The target is limonene-1,2-epoxide hydrolase from Gammaproteobacteria: MNHAAPCRVMYSCPAEKTPMTDASGLIVTDFLQSLPHGTECLDRYLSEDVEYWNVPLEPLHGRAAAKAFLAPFVNAPPGALKRMQILHSAYSSNCVFNERIETWSAGDVSVDLPVMGIFELRDKHIVSWRDYFDLATIKPVLDAITSR

The starting design is an antibody Fv, numbered sequentially along each chain: VH: EVQLQESGPSLVKPSQTLSLTCSVTGDSKSKGWWSWIRKFPGNKLEYMGYIFRSRGKDYHPSLKSRISITRDTSKNQYYLQLNSVTTEDTATYYCASGSGTVWGAGTTVTVSS VL: DIVLTQSPATLSVTPGDSVSLSCRASQSVLLILHWYQQKSHESPRLLIKYALEVQSGIPSRFSGSGSGTDFTLSINSVETEDFGMYFCQQSVQDPKTFGGGTKLEIK

Modelled complex:
């Protein structure tokens, strides 16, 4: 009964989908919750040919590039990404959308970074990972991580 | 396996529009970020701007009023237009992937009366 | 605009020497600085991405270091094929900018 009839009642809003029944949503949540523990999780969750895009910066092609980019920030002892709080999620086909707060800290510098993420999946692997955020907000922590 | 090739005129008169084409060959349609860079006499490089998919464009501020970067996905081609050129626009023009891993061979454009 | 200042402008060396090429940014670029090589009559070739990541197919004698505002490209035991221009480039903010280059030449 969900044929392409032009009726507002026939279309549900994406915000009304239940995240508990979407396998793609669980995969993305597991990935994001694993990331504070190091970049090794990228091997499990990301496809080899993933496109990783922090929107304030240039896109990266490939899992190896994503790992190399993240490693100085995520893997630096004692680990600068402290917490991953997913606030809201939505789903559309093979896409997962989330609003989250990332807590980053290094030395005396700390920030709670609001992020909007879009994830595309194929065969239970993330093939596109795009994050929207304000680079100026996180830059002091990133500088503190790399000044050692 | 991606390859880039620039094409267009080697000589353009002042006040005219410079139009260059970047042809992309190799793997399936490009999924990346495509940019235009130019090298002036004297080995100075300038990042002119980029196009990312159909929505993402950004241009060097000094060129913003004169430059346009567009695409034709059916032909797998990317275009540079630079309006109202002067002799200061004489340079070798390159197209490149946004990652910087693939560059065209470059095309030298002289702006002269 | 973020200005990248490369030094020295020219570096004359004998094959087998080890060298360091400097790039200094006018403000922090984090690790978002890249190194290119351009030999005569060739297109630029990416050597190092994000300050530290040596690209596939680049000889192991090339390495990068630094963060923030001060960066170094190191070539351990220069070979004859290494002579040419070297450029740093930042992509932390628009406009993306290049350094003025260092010419590595035979002594």
């Amino acid at each position: 009964m969900n044929h392409a009839a032009p009726c507002r009642v026939m279309y549900s809003c994406p915000a009304e989908k239940t995240p508990m029944t979407d396998a793609s949503g669980l995969i993305v949540t597991d990935f994001l919750q694993s990331l504070p523990h190091g970049t090794e999780c990228l091997d499990r969750y990301l496809s080899e040919d993933v496109e990783y895009w922090n929107v304030p910066l240039e896109p990266l092609h490939g899992r190896a590039a994503a790992k190399a980019f993240l490693a100085p920030f995520v893997n630096a002892p004692p680990g600068a990404l402290k917490r991953m709080q997913i606030l809201h999620s939505a789903y559309s086909s093979n896409c997962v959308f989330n609003e989250r707060i990332e807590t980053w800290s290094a030395g005396d510098v700390s920030v709670d970074l609001p992020v909007m993420g879009i994830f595309e999946l194929r065969d239970k692997h993330i093939v596109s990972w795009r994050d929207y955020f304000d680079l100026a907000t996180i830059k002091p922590v990133l500088d503190a991580i790399t000044s050692r | 396996e991606v390859q880039l090739q620039e094409s267009g005129p080697s000589l353009v008169k002042p006040s005219q529009t410079l139009s260059l084409t970047c042809s992309v060959t190799g793997d399936s349609k490009s999924k990346g970020w495509w940019s235009w860079i130019r090298k002036f006499p004297g080995n100075k490089l300038e990042y002119m701007g980029y196009i990312f998919r159909s929505r993402g464009k950004d241009y060097h501020p000094s060129l913003k009023s004169r430059i346009s970067i567009t695409r034709d996905t059916s032909k797998n081609q990317y275009y540079l237009q630079l309006n109202s050129v002067t002799t200061e626009d004489t340079a070798t023009y390159y197209c490149a992937s946004g990652s910087g891993t693939v560059w065209g061979a470059g095309t030298t454009v002289t702006v002269s009366s | 605009d973020i200005v990248l200042t490369q030094s020295p402008a020219t570096l004359s060396v004998t094959p087998g020497d080890s060298v360091s090429l400097s790039c200094r940014a006018s403000q922090s670029v984090l690790l978002i600085l890249h190194w290119y090589q351009q030999k005569s009559h060739e297109s630029p070739r990416l050597l190092i991405k994000y300050a530290l990541e040596v690209q596939s197919g680049i000889p192991s004698r090339f390495s990068g270091s630094g963060s923030g505002t001060d960066f170094t490209l190191s070539i351990n035991s220069v070979e004859t094929e290494d002579f040419g221009m070297y450029f740093c480039q930042q992509s932390v903010q628009d406009p993306k900018t290049f350094g003025g280059g260092t010419k590595l030449e035979i002594k």

However plausible they look, all structures and binding effects here are computed predictions, not measurements.

What happens when the starting design receives heavy-chain Arg53Tyr + light-chain Val92Phe? Predicted binding is greatly reduced, and the variant cannot be placed reliably on the target. Arg53, in CDR-H2, forms a salt bridge with target Glu51 that neutral tyrosine cannot replace. Val92, in CDR-L3, only grazes target Pro56, Leu57 and Leu135, where phenylalanine may be too bulky. Either substitution could be responsible.

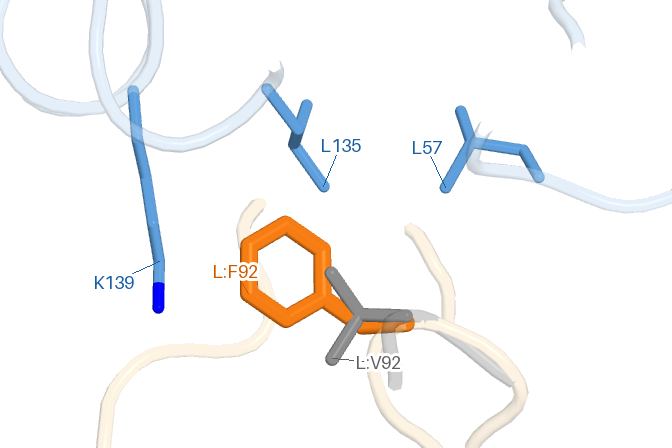
Light-chain Val92Phe is overlaid on the earlier pose near target Leu57, Leu135 and Lys139, with the old side chain gray, the new one orange and target residues blue. Each close-up shows one of several predicted models, with close polar atoms joined by dashes; the discussion ignores those that don't recur across predictions.

How does heavy-chain Lys31Tyr + light-chain Asp94Phe fare? The variant is expected to be a much weaker binder, with no dependable binding arrangement. Lys31, in CDR-H1, only brushes target Glu51 and His61, and Asp94, in CDR-L3, has no lasting target contact. Both exchange a charge for an aromatic ring, but such sparse contacts do not explain the loss.

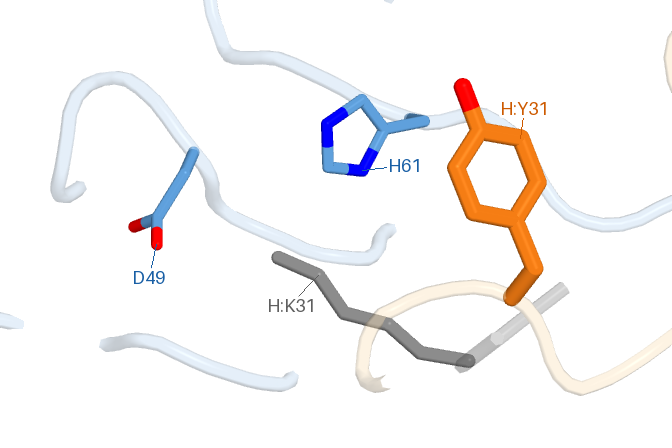
Heavy-chain Lys31Tyr is overlaid on the earlier pose beside target Asp49 and His61.

What does light-chain Ile32Lys + Leu52Thr do? It is predicted to be severely damaging, leaving the pose uncertain. Ile32, in CDR-L1, rests against target Leu57, a hydrophobic contact that probably suits a charged lysine poorly. Leu52, in CDR-L2, just reaches target Pro72, though a cost from the smaller threonine cannot be excluded.

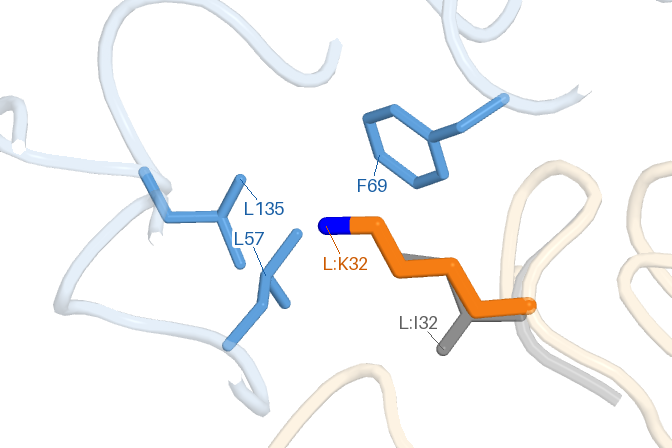
Light-chain Ile32Lys is overlaid on the earlier pose among target Leu57, Phe69 and Leu135.

What follows from heavy-chain Ser99Gly + Gly100Arg, in CDR-H3? The modelled interaction gets stronger, and this variant becomes the working design. Neither original residue holds a steady target contact, nor does Gly99, but Arg100 forms a salt bridge with target Glu58. Light-chain Lys49 meanwhile loses its own bridge to that glutamate. Arginine may be the better-placed partner, although the glycine could also help by letting the loop adjust.

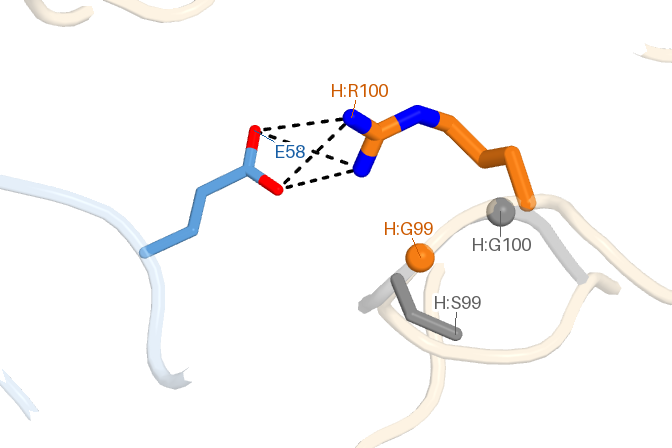
Heavy-chain Ser99Gly + Gly100Arg is shown with target Glu58.

How does the working design respond to heavy-chain Trp33Arg? The substitution is predicted to destabilize the complex severely. Trp33, in CDR-H1, lies against target Glu58, Pro59 and His61, whereas arginine contacts target Trp53 in a shifted pose. Some new contacts form, but heavy-chain Phe52 leaves target Pro59, heavy-chain Arg53 loses its salt bridge, and light-chain Ser28 loses a backbone hydrogen bond with target Lys139. A flat ring here seems to keep the antibody seated on the target loop.

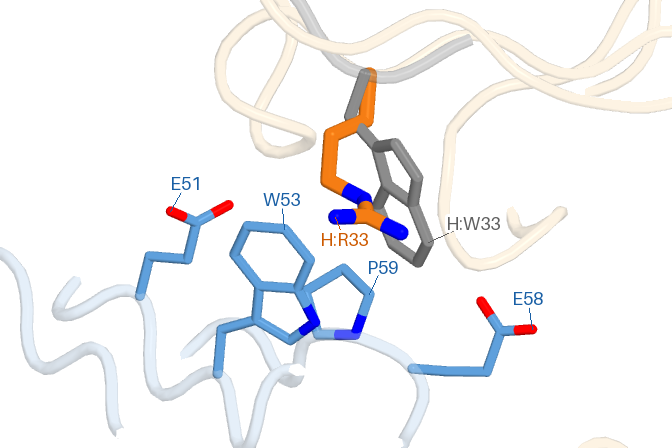
Heavy-chain Trp33Arg is shown with target Glu51, Trp53, Glu58 and Pro59, with the old binder overlaid on the new pose.

What is the effect of heavy-chain Lys57Gly, in CDR-H2? Predicted binding is sharply reduced. Neither residue makes a sustained target contact, yet nearby heavy-chain residues change partners. Phe52 trades target Pro59 for Arg130, Arg53 trades target Glu51 for Glu120, and Trp33 loses contact with target Glu58. Flexible glycine may loosen the loop that positions these side chains.

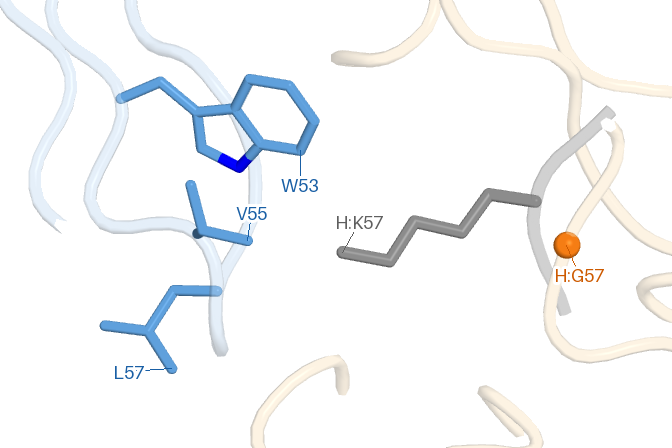
Heavy-chain Lys57Gly is shown with target Trp53, Val55 and Leu57.

Where does heavy-chain Lys29Ser + light-chain Ser28Asn lead? A much weaker binder is expected, and no trustworthy pose emerges. Lys29, in CDR-H1, has a backbone hydrogen bond with target His61. Ser28, in CDR-L1, has one with target Lys139 and also hydrogen-bonds to target Asp143. Asparagine is polar but may be too long for that geometry; the trial cannot separate the substitutions.

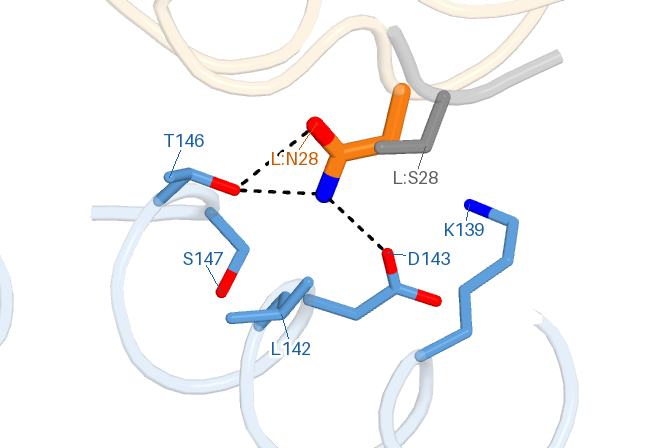
Light-chain Ser28Asn is shown beside target Lys139, Leu142, Asp143, Thr146 and Ser147.

What about heavy-chain Arg53Lys + Arg100Leu? The modelled interaction gets far weaker, with no convincing placement. The arginines form salt bridges with target Glu51 and Glu58, respectively. Leucine removes the charge at position 100, while lysine keeps it at position 53 but lacks arginine's reach and broad hydrogen-bonding group. Either change, or both, may matter.

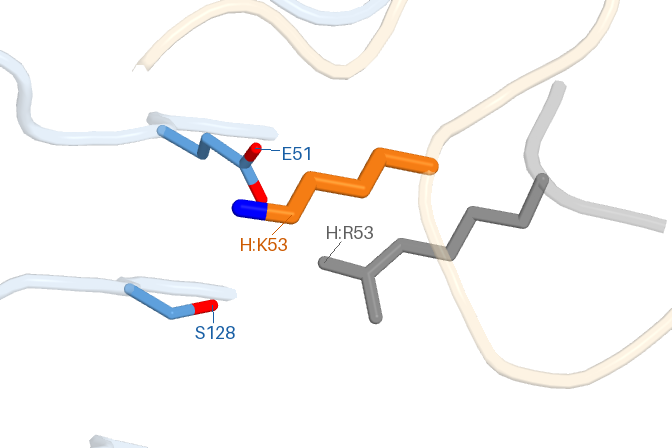
Heavy-chain Arg53Lys is shown near target Glu51 and Ser128.

How does heavy-chain Ser28Pro, in CDR-H1, compare with the working design? It is predicted to be advantageous and is carried forward. Neither serine nor proline keeps a target contact, although light-chain Leu31 now settles against target Phe73. Proline restricts the backbone and might hold the loop in a useful shape, but the contacts offer no direct explanation.

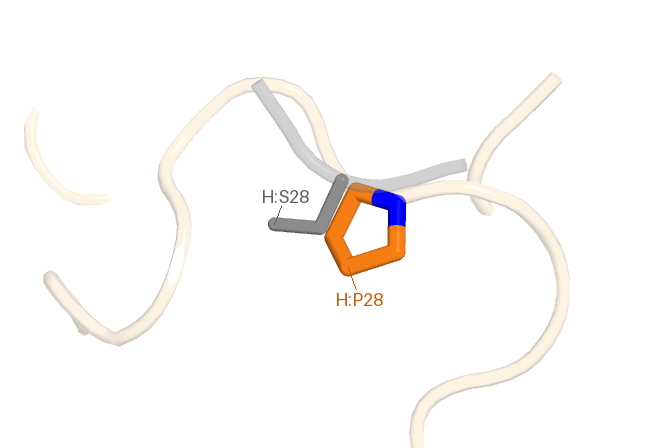
Heavy-chain Ser28Pro is shown, with no target residue close enough to draw.

What comes of heavy-chain Trp33Tyr + Ser54Arg? The pair is predicted to stabilize the complex and joins the working design. Tyrosine keeps tryptophan's contacts with target Glu58 and Pro59 and adds a hydrogen bond to Glu58. Position 54, in CDR-H2, has no steady target contact before or after, but neighboring Arg55 now leans on target Trp53. Light-chain Ser91 and Lys96 lose their packing against target Glu58. A ring bearing a hydroxyl plausibly suits this loop, though the gain cannot be assigned to tyrosine alone.

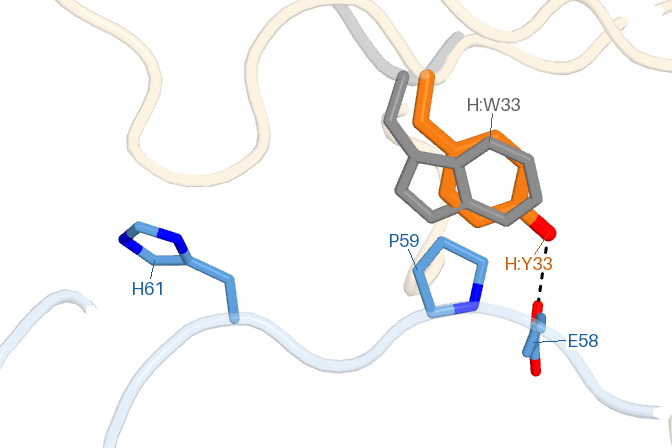
Heavy-chain Trp33Tyr is shown with target Glu58, Pro59 and His61.

What does light-chain Ser28Ile do? Predicted binding is greatly reduced, and the pose becomes unreliable. Serine hydrogen-bonds with target Lys139 and Asp143. Isoleucine has no hydroxyl to offer the aspartate, and its branched side chain may disturb the backbone bond with the lysine. Together with the asparagine variant, this suggests a preference for a small polar residue.

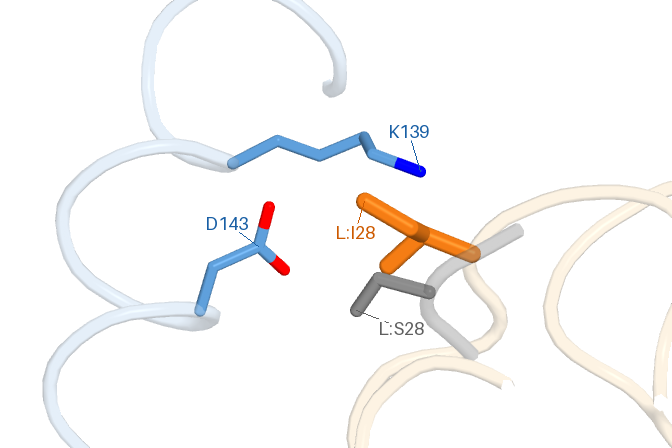
Light-chain Ser28Ile is shown beside target Lys139 and Asp143.

How does light-chain Leu30Asp, in CDR-L1, turn out? It is predicted to be highly damaging, with no settled pose. Leucine nestles against Lys139, Leu142 and Asp143 on a target helix. Aspartate gives up that hydrophobic surface and would bring a negative charge near target Asp143, which the nearby lysine apparently cannot offset.

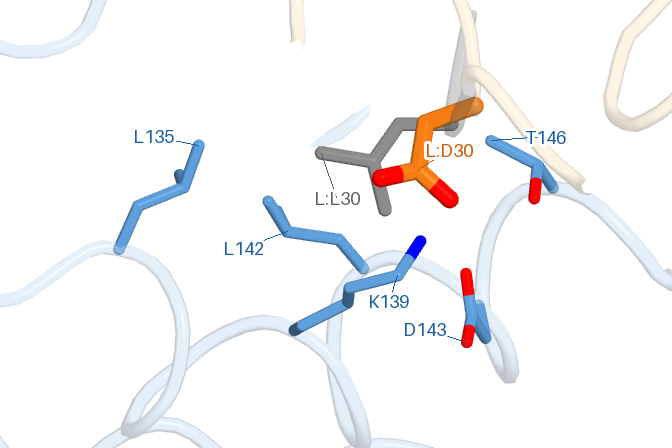
Light-chain Leu30Asp is shown among target Leu135, Lys139, Leu142, Asp143 and Thr146.

What happens with light-chain Leu30Ile + Lys96Thr? This variant is expected to be a weaker binder, though it retains a defined pose. Isoleucine keeps leucine's contacts with target Lys139 and Leu142 but exchanges Asp143 for Phe73. Lys96, in CDR-L3, skims target Glu58, while threonine makes no lasting contact. Heavy-chain Arg55 also leaves target Trp53. The cost may come from isoleucine's different branching, the lost positive charge, or both.

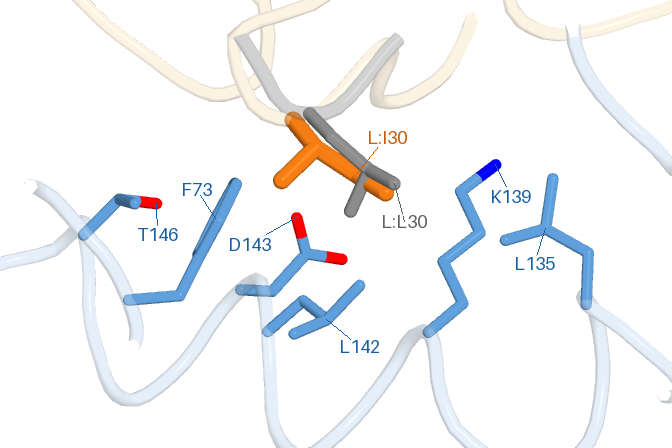
Light-chain Leu30Ile is shown among target Phe73, Leu135, Lys139, Leu142, Asp143 and Thr146.

And what of light-chain Leu30Lys? The modelled interaction gets much weaker, and the antibody's placement is uncertain. Lysine could in principle pair with target Asp143, but it would also sit near target Lys139 and lacks leucine's compact nonpolar tip for target Leu142. With both charges faring poorly, this site appears to favor hydrophobic fit despite its charged neighbors.

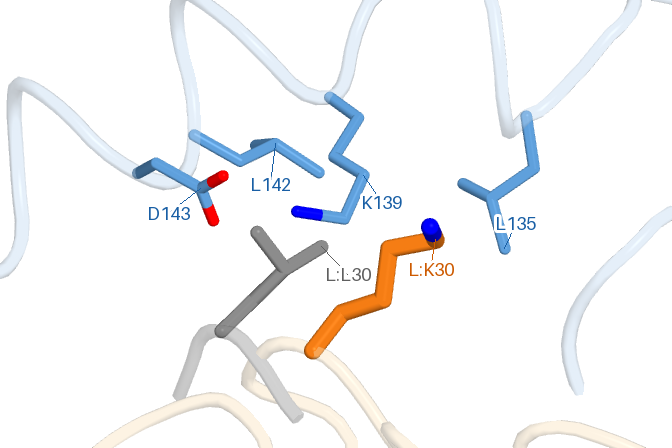
Light-chain Leu30Lys is shown among target Leu135, Lys139, Leu142 and Asp143.

What results from heavy-chain Phe52Asn, in CDR-H2? It is predicted to destabilize the complex greatly, leaving no credible pose. Phenylalanine lies against target Trp53 and Pro59, both good partners for an aromatic ring. Small, polar asparagine probably cannot cover that surface.

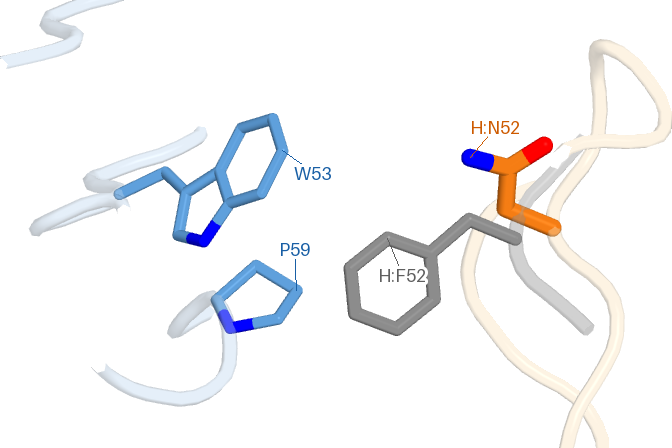
Heavy-chain Phe52Asn is overlaid on the earlier pose beside target Trp53 and Pro59.

The best design overall carries heavy-chain Ser28Pro + Trp33Tyr + Ser54Arg + Ser99Gly + Gly100Arg, with the light chain unchanged. It is expected to be a much stronger binder than the start, and its interface is modelled with confidence.

Its sequence is: VH: EVQLQESGPSLVKPSQTLSLTCSVTGDPKSKGYWSWIRKFPGNKLEYMGYIFRRRGKDYHPSLKSRISITRDTSKNQYYLQLNSVTTEDTATYYCASGGRTVWGAGTTVTVSS VL: DIVLTQSPATLSVTPGDSVSLSCRASQSVLLILHWYQQKSHESPRLLIKYALEVQSGIPSRFSGSGSGTDFTLSINSVETEDFGMYFCQQSVQDPKTFGGGTKLEIK

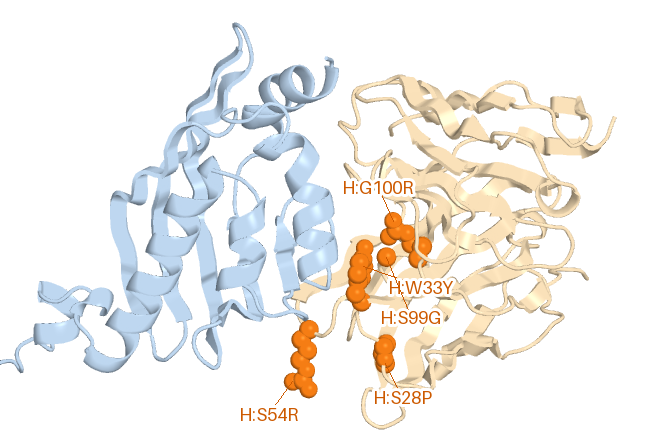
The whole final complex is shown with the target pale blue, the binder pale orange and side chains that differ from the start as orange spheres.

Against the target's loop and strand surface, the predictions favor aromatic rings and well-placed arginines. Heavy-chain Tyr33 covers target Glu58 and Pro59, and heavy-chain Phe52 meets target Trp53 and Pro59. Heavy-chain Arg53 and Arg100 pair with target Glu51 and Glu58, respectively, with Glu58 also accepting hydrogen bonds from heavy-chain Tyr33 and light-chain Ser91.

From the light chain, they favor a small hydrogen-bonding residue at 28 for target Lys139 and Asp143, and leucine at 30 against target Leu142. The best design also keeps light-chain Leu31 against target Pro72 and Phe73, Ile32 against target Leu57, and Tyr50 against target Leu60 and Phe69.

The predictions argue against charge at light-chain 30, bulk at light-chain 28, and losing the rings at heavy-chain 33 or 52. Positions without target contacts also deserve care: in the heavy chain, proline is favored at 28, while glycine is best avoided at 57.